# Mutating an antibody Fv against the endopeptidase CwlK

This site on CwlK, a peptidoglycan L-alanyl-D-glutamate endopeptidase from *Bacillus subtilis*, consists mostly of loops that mix aromatic, aliphatic and charged side chains. A binder has to cover the nonpolar surface while compensating the polar groups it pulls out of water.

Target sequence: EWHSQNALQDMPVPSDLHPIVKQNADALKAAAANKGIDVVITEGFRSFKEQDELYKQGRTKKGNIVTYARGGESYHNYGLAIDFALQKKDGSIIWDMEYDGNQNGKSDWLEVVEIAKTLGFEWGGDWKRFKDYPHLEMIPN

Starting Fv: VH: QVQLVQSGAEVKKPGASVKVSCKAFGYNDLKSHIHWVRQAPGQGLEWVGWIFIYYGVKKYAQKFQGRVTMTRDTSISTAYMELSRLRSDDTAVYYCARAISSEGISVIDVWGQGTMVTVSS VL: DIQMTQSPSSVSASVGDRVTIACRASQDIYDFLNWYQQRPGKAPQLLIYAADNLESGVPSRFSGSGSGTDFTLTINSLQPEDFATYYCQQMYDGTVTFGGGTKLEIK

In silico complex, binder last:
């Protein structure tokens, strides 16, 4: 039974993260910090226009292809997704999913994902197709 | 089992409207985009548009702008497509189909059984 | 709009044959192309996504190749259940365009 108790109306396109998504992103950072893991949110809300510009990369603009989505096709465009990475004390960004900075024998990245799931996020690394390992998303109820 | 179940066949006169329903089972339908695709007898597949179920944002193929309306009722996991000012060349099977990828909506992996809409005078 | 052209429009073949179906895009769509199978009287089913990735549950006799503008679906050792119509579909832009279809008939 994956539907709301009341019918949802059409919603206006937002300009920010959904308040519940922001609240849970903050909770994620706090919970990870309690395990000695520093999390940075590298991407949050992305407008339809920004999404279209990102889509051009590796197509009509230089760079690697980083998205299959045009404006309105990404949960980032609706404030329903965040991207994360790990961060060292010196501010450098860690994209290495095998990094074990808290020295407990476990991947810091996967520990963050575990916390995110308890908060209601779904992880792009679990997708059947087009895996996105920094990506966390949710549909707030 | 993930499944889309559509409403039954419709017979309409030119100038009328038709509204086809598509009920989702077995997955969180709020995450999905529902595409509508039609197929005239003996012809190929033609995309009509999509709706993002959670938000209600829609995109219609240019050919159908002004004649198609896609809606949904999230309380019963049902999407709708309404096509107005029907003509005989709107006679087709209308399929709903889902795409669930949040960073791309073009991979359509589950299709409804189709709804035959016949427009005749 | 991106135009998708399939060839041939139909092909007759026998069980055990190898069949190749072509799809051409009017512009570079990189690897953003899917293939669908539609048996008579049934809804389409996804076979291959992103040019060459086999959808779960699809027999290994199906394969896809190509990138850019030219794509190929290959069926090795045809089976009776493979007689159907095949469609390519671009997923490069925010719209959806299908090829005209290729009907595979028993000889």

All structures and outcomes here are predictions, with no experimental measurements behind them. Numbering runs sequentially along each chain, not by an antibody scheme. Each variant is built on and compared with the template, the best design so far.

## Heavy-chain Y55R+S102T + light-chain Y30L

Heavy-chain Y55 lies against target M11, P14 and Y78, heavy-chain S102 hydrogen-bonds to target Y75, H135 and E137, and light-chain Y30 contacts target G58, R59 and I65. The predicted verdict on the trio is reduced binding. T102 loses those hydrogen bonds and L30 keeps only I65, though no single mutation can be blamed.

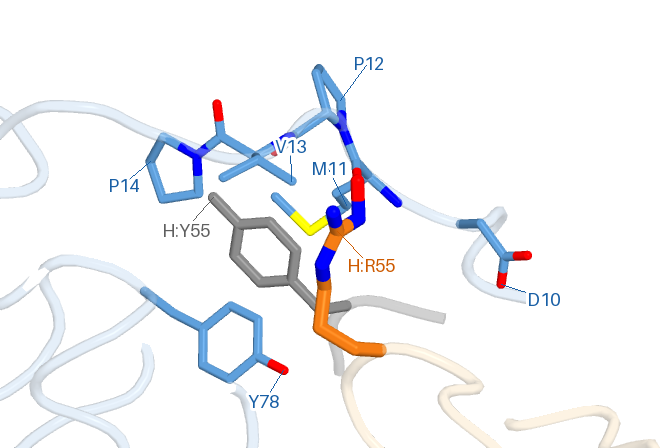
Heavy-chain Y55R, old side chain gray and new orange, with target M11, P12, P14 and Y78 in blue. Throughout, dashed lines are the polar contacts of just the one model drawn; the description keeps to bonds found in a majority of the models.

## Heavy-chain K31V+H33L+V57F

K31 pairs with target E122, H33 grazes target G72, and V57 rests on target Y78. Once these mutations are introduced, the modelled interaction weakens. The salt bridge disappears and the pose shifts, with F57 meeting target L8, Q9 and F48. Its ring may be too bulky for the original arrangement.

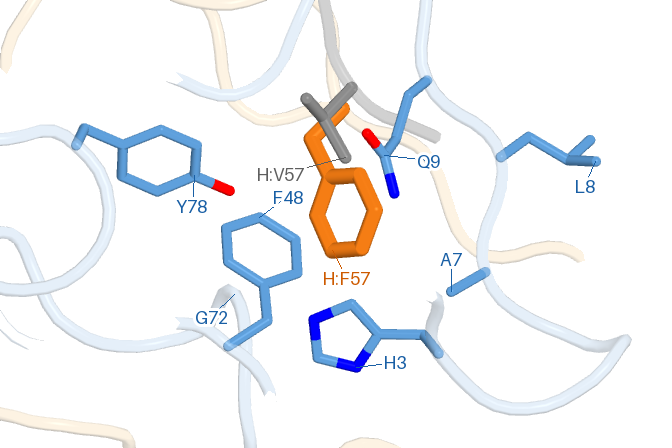
Heavy-chain V57F with target L8, Q9, F48 and Y78.

## Heavy-chain S102Y+E103F + light-chain D93Q

S102 and E103 hydrogen-bond around target S74 and Y75, while the D93 backbone bonds to target Y55. If tested, this variant should probably come out behind the template. Y102 moves against target R129 and F130, F103 meets target D132, and Q93 bonds to target R70. The rings may not fit the loop's former polar niche.

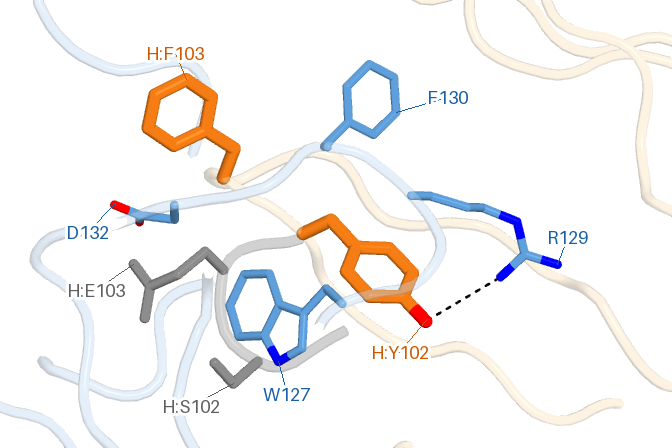
Heavy-chain S102Y+E103F with target W127, R129, F130 and D132, the old binder overlaid on the new pose.

## Light-chain Y30Q

Y30 covers target R59 and I65 and bonds to the target G58 backbone. The computed verdict is reduced binding. Glutamine turns to target Y68, where a new hydrogen bond apparently cannot replace the ring's contacts.

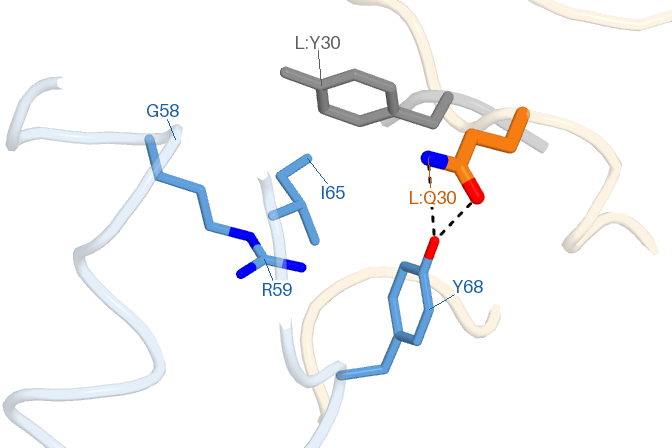
Light-chain Y30Q with target G58, R59, I65 and Y68.

## Heavy-chain Y55F+E103G + light-chain D93S

Heavy-chain Y55 sits by target M11, E103 bonds to target A69 and S74, and D93 to target Y55. With all three replaced, the predicted interaction probably weakens. F55 stays well packed, but G103 and S93 make only glancing contact. The cause is unresolved.

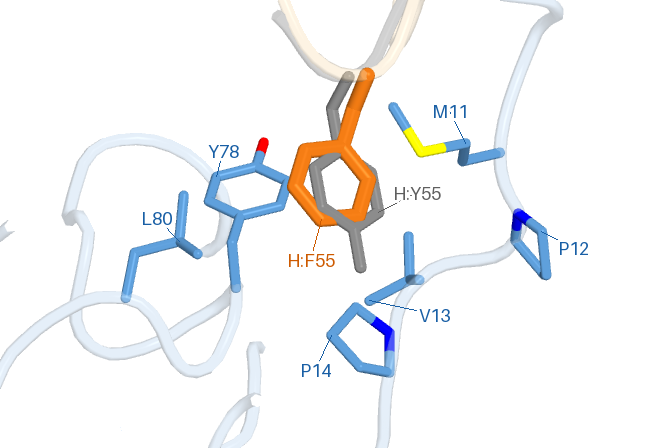
Heavy-chain Y55F with target M11, P14, Y78 and L80.

## Heavy-chain Y55R

This tyrosine occupies the patch formed by target M11, P14 and Y78. Tested alone, Y55R should come out behind the template. Arginine reaches the same residues, but neighbouring heavy-chain Y54 loses contacts with target M11 and P140. A flexible, charged side chain likely suits this nonpolar patch poorly.

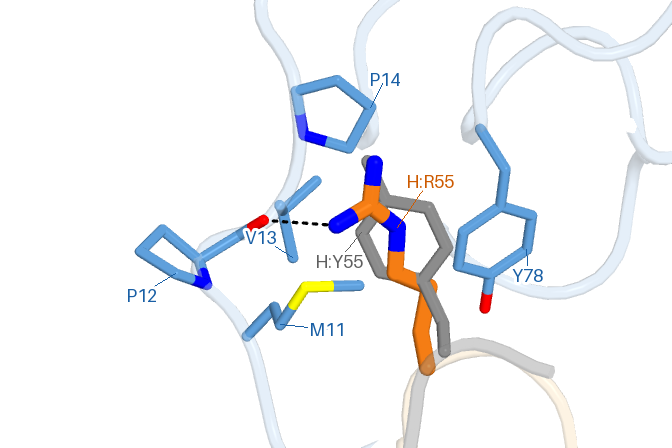
Heavy-chain Y55R with target M11, P12, P14 and Y78.

## Heavy-chain D29W+F52T+K58N

D29 skims target W2, F52 nestles against target Y75, Y78 and L80, and K58 pairs with target D10. The modelled verdict is reduced binding. Neither W29 nor T52 holds a lasting contact, the salt bridge goes, and the pose shifts. Losing the F52 ring is a plausible cause, though not isolated.

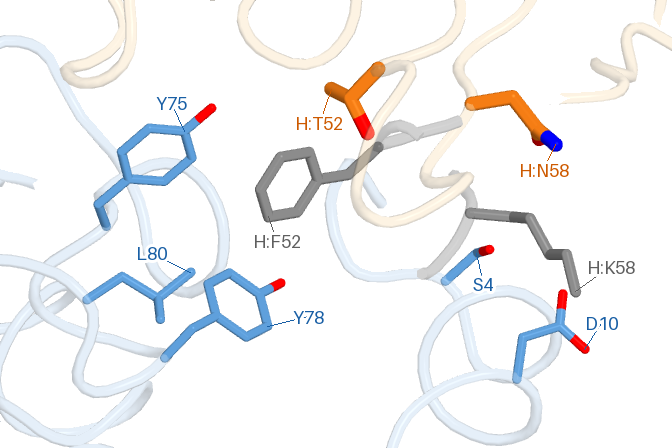
Heavy-chain F52T+K58N with target D10, Y75, Y78 and L80.

## Heavy-chain D29F+E103G + light-chain D93S

D29 lies near target W2, E103 bonds to target A69 and S74, and D93 to target Y55. Once these mutations are made, the interaction persists at about its previous predicted strength. S93 keeps the backbone bond, while F29 and G103 hardly engage. The glutamate thus seems dispensable, which casts some suspicion on heavy-chain Y55F in the earlier combination.

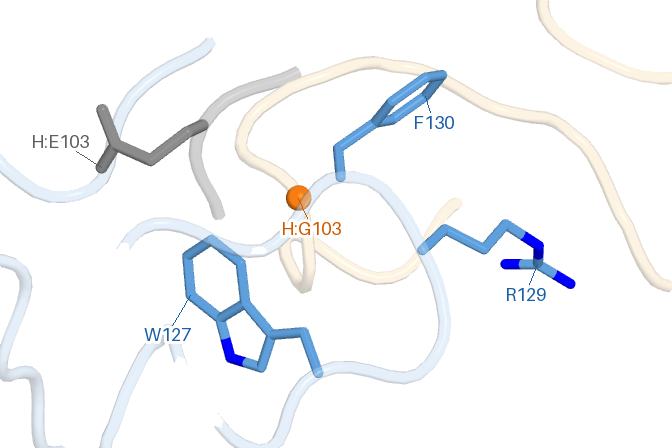
Heavy-chain E103G with target W127, R129 and F130, the old binder overlaid on the new pose.

## Heavy-chain L30F+I105H + light-chain G94R

L30 touches target I139, I105 has no stable partner, and G94 brushes target R70 and E73. If tested, this set should probably trail the template. F30 adds contacts along the target's N-terminus, H105 reaches target Y68 and F130, and R94 meets target G71 and E73. Losses elsewhere may offset these gains.

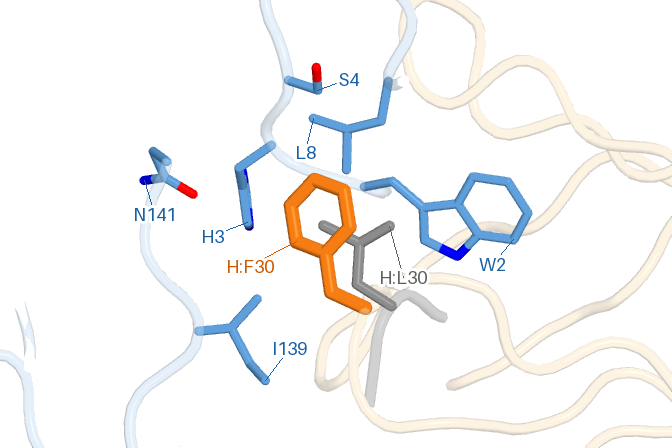
Heavy-chain L30F with target W2, H3, L8 and I139.

## Heavy-chain K58H + light-chain Y49V+D93F

K58 pairs with target D10, Y49 leans on target R129 and F130, and D93 bonds to target Y55. The predicted verdict is essentially unchanged binding. H58 disengages, V49 keeps both partners, and F93 finds target E73. The lost salt bridge appears either minor or compensated.

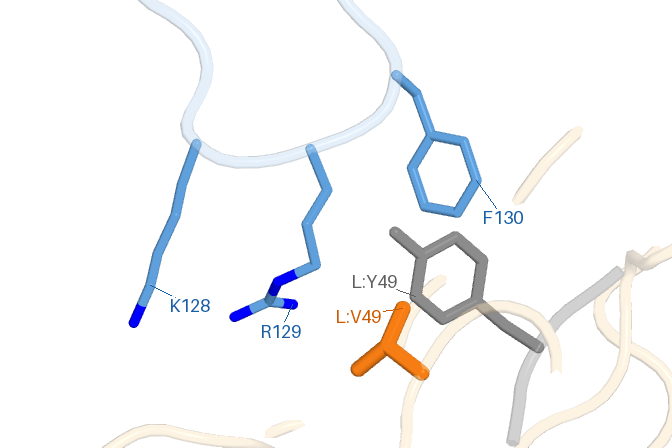
Light-chain Y49V with target K128, R129 and F130.

## Heavy-chain D29F

D29 only grazes target W2. Once D29F is introduced, the computed interaction stays about as strong. F29 bonds to W2 backbone to backbone, suggesting that the side chain matters little here.

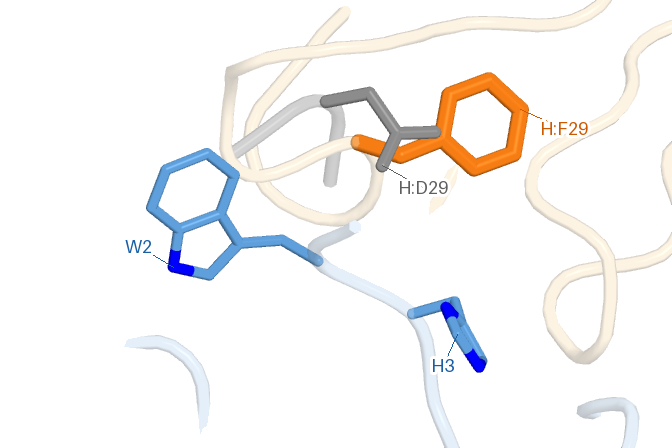
Heavy-chain D29F with target W2 and H3.

## Light-chain Y92M

Y92 rests on target Y55 and R59. If tested, Y92M should come out level with the template. Methionine gives up R59 but retains packing and a backbone hydrogen bond with target Y55, which may be enough.

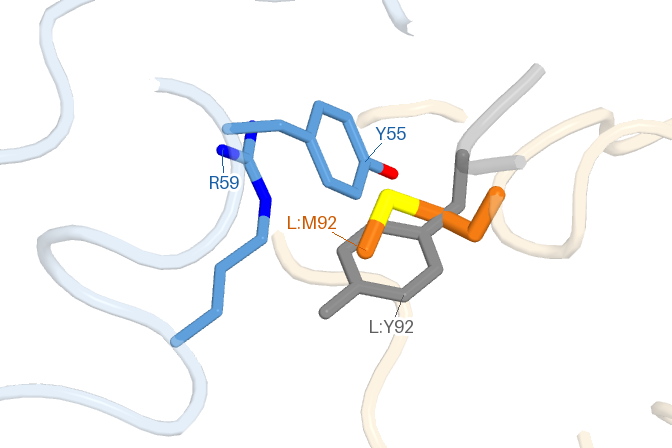
Light-chain Y92M with target Y55 and R59.

## Heavy-chain S106P

S106, in CDR-H3, has no persistent target contact. The predicted verdict on S106P is improved binding, and the variant becomes the template. Proline settles against target Y68, A69 and E73, while the nearby loop backbone gains bonds to target W127 and R129. The ring probably both adds packing and restrains the loop in a useful shape.

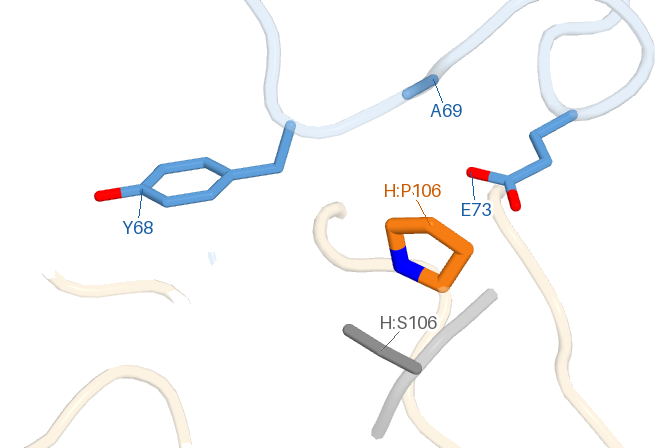
Heavy-chain S106P with target Y68, A69 and E73.

## Light-chain G94P

G94, in CDR-L3, lightly touches target R70. Once G94P is introduced, the modelled interaction strengthens, and the mutation is carried forward. Proline itself makes little contact, but the adjacent light-chain D93 backbone gains a bond to R70. Replacing flexible glycine may preorganize the loop.

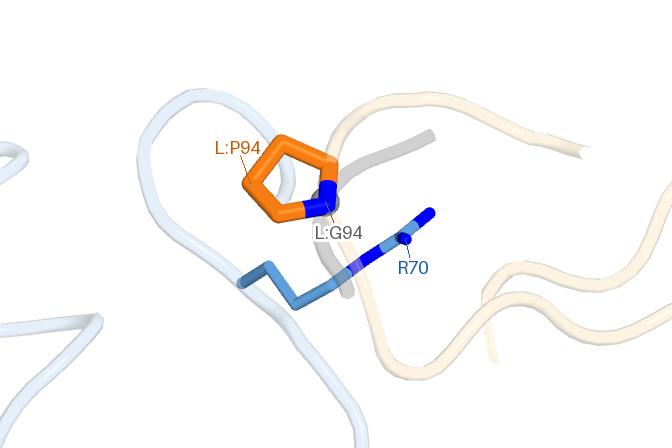
Light-chain G94P with target R70.

## Light-chain Y30M

Y30 now lies against target R59 and T60. If tested, Y30M should fall behind the template. Methionine keeps both contacts, but light-chain D31 loses its salt bridge to R59. Together with the leucine and glutamine variants, this suggests that tyrosine helps organize its surroundings.

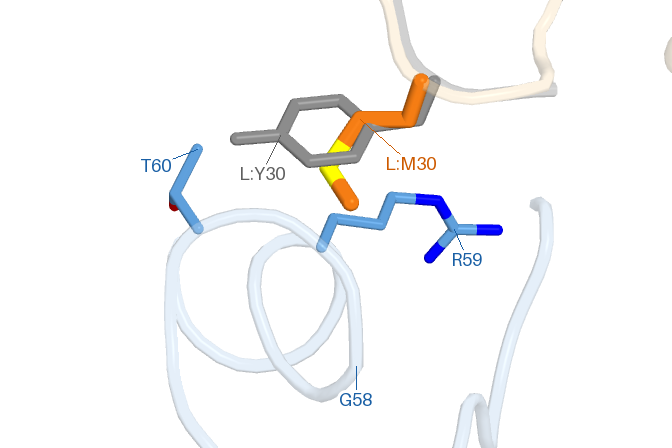
Light-chain Y30M with target G58, R59 and T60.

## Light-chain Y49E

Framework residue Y49 leans on target R129. The computed verdict on Y49E is reduced binding. Glutamate forms a salt bridge with R129, but heavy-chain E103 and I105 lose contacts there. Since valine is tolerated in combination, an uncharged neighbour may suit this arginine better.

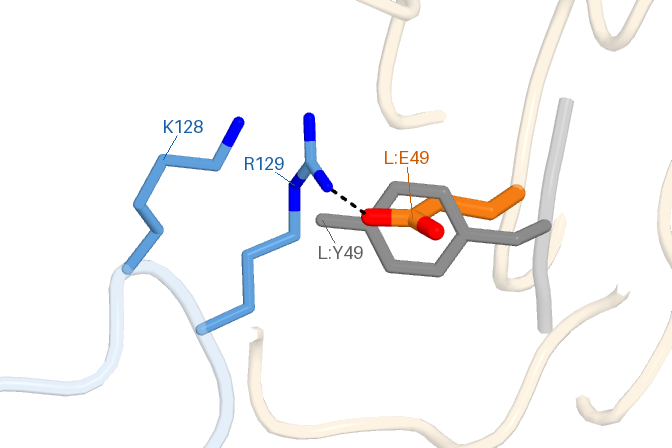
Light-chain Y49E with target K128 and R129.

## Light-chain D31N+F32D+V96R

D31 engages target R59 and Y68, F32 rests on target Y55, and V96 skims target R70. Once the three mutations are introduced, the predicted interaction strengthens greatly, giving a new template. N31 keeps the Y68 hydrogen bond, D32 takes over the R59 salt bridge and bonds to target Y55, and R96 pairs with target E73. Better charge matching likely explains the gain, which belongs to the set as a whole.

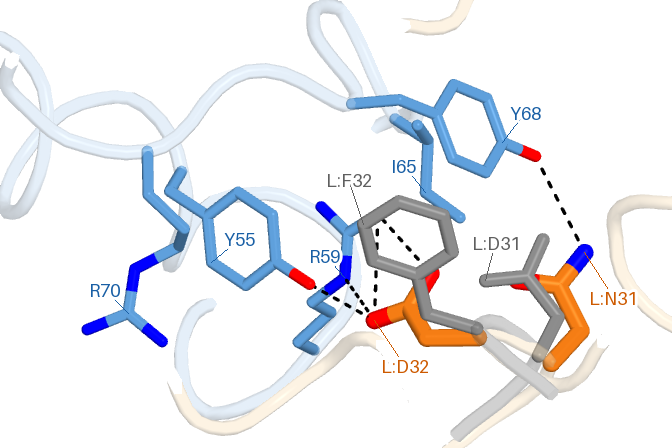
Light-chain D31N+F32D with target Y55, R59 and Y68.

## Light-chain M91S

M91 makes marginal contact with target Y55 and Y68. If tested, M91S should come out level with the template, which is retained. Serine only brushes target Y55, so neither side chain appears to contribute much.

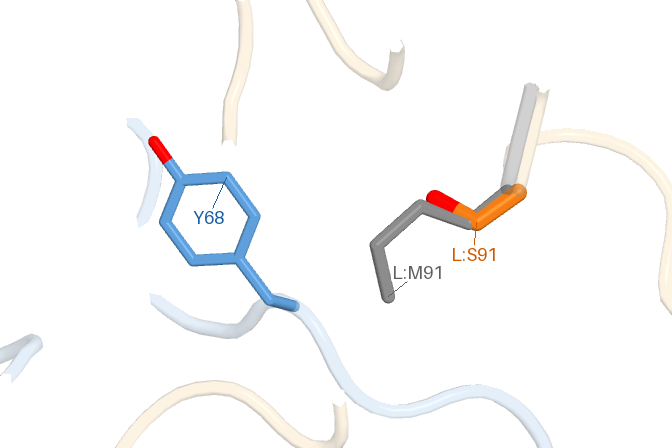
Light-chain M91S with target Y68.

## What the predictions favor

The best design carries heavy-chain S106P and light-chain D31N+F32D+G94P+V96R, and is predicted to bind far better than the start.

Final Fv: VH: QVQLVQSGAEVKKPGASVKVSCKAFGYNDLKSHIHWVRQAPGQGLEWVGWIFIYYGVKKYAQKFQGRVTMTRDTSISTAYMELSRLRSDDTAVYYCARAISSEGIPVIDVWGQGTMVTVSS VL: DIQMTQSPSSVSASVGDRVTIACRASQDIYNDLNWYQQRPGKAPQLLIYAADNLESGVPSRFSGSGSGTDFTLTINSLQPEDFATYYCQQMYDPTRTFGGGTKLEIK

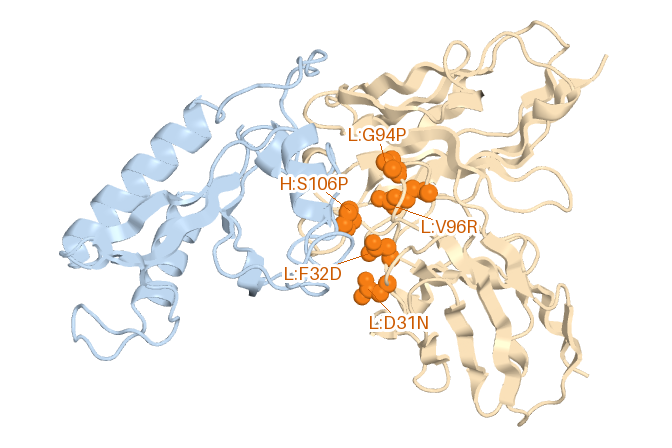
The final complex, target pale blue and binder pale orange, with side chains that differ from the start as orange spheres.

The predictions favor aromatic heavy-chain F52, Y54 and Y55 over the nonpolar surface around target M11, Y78 and L80, although the case for Y54 rests on contacts alone. They favor proline at heavy-chain 106 and light-chain 94, facing the target loop from Y68 to E73. On the light chain, they prefer tyrosine at 30 and the combination of N31, D32 and R96, which offers target R59 an acid and target E73 a base.

Heavy-chain 29 and light-chain 91 and 92 look tolerant. Mutations to avoid include arginine at heavy-chain 55, glutamate at light-chain 49 and non-aromatic replacements at light-chain 30. Less certainly, the predictions disfavor shrinking heavy-chain 52 or placing large rings at heavy-chain 57, 102 and 103.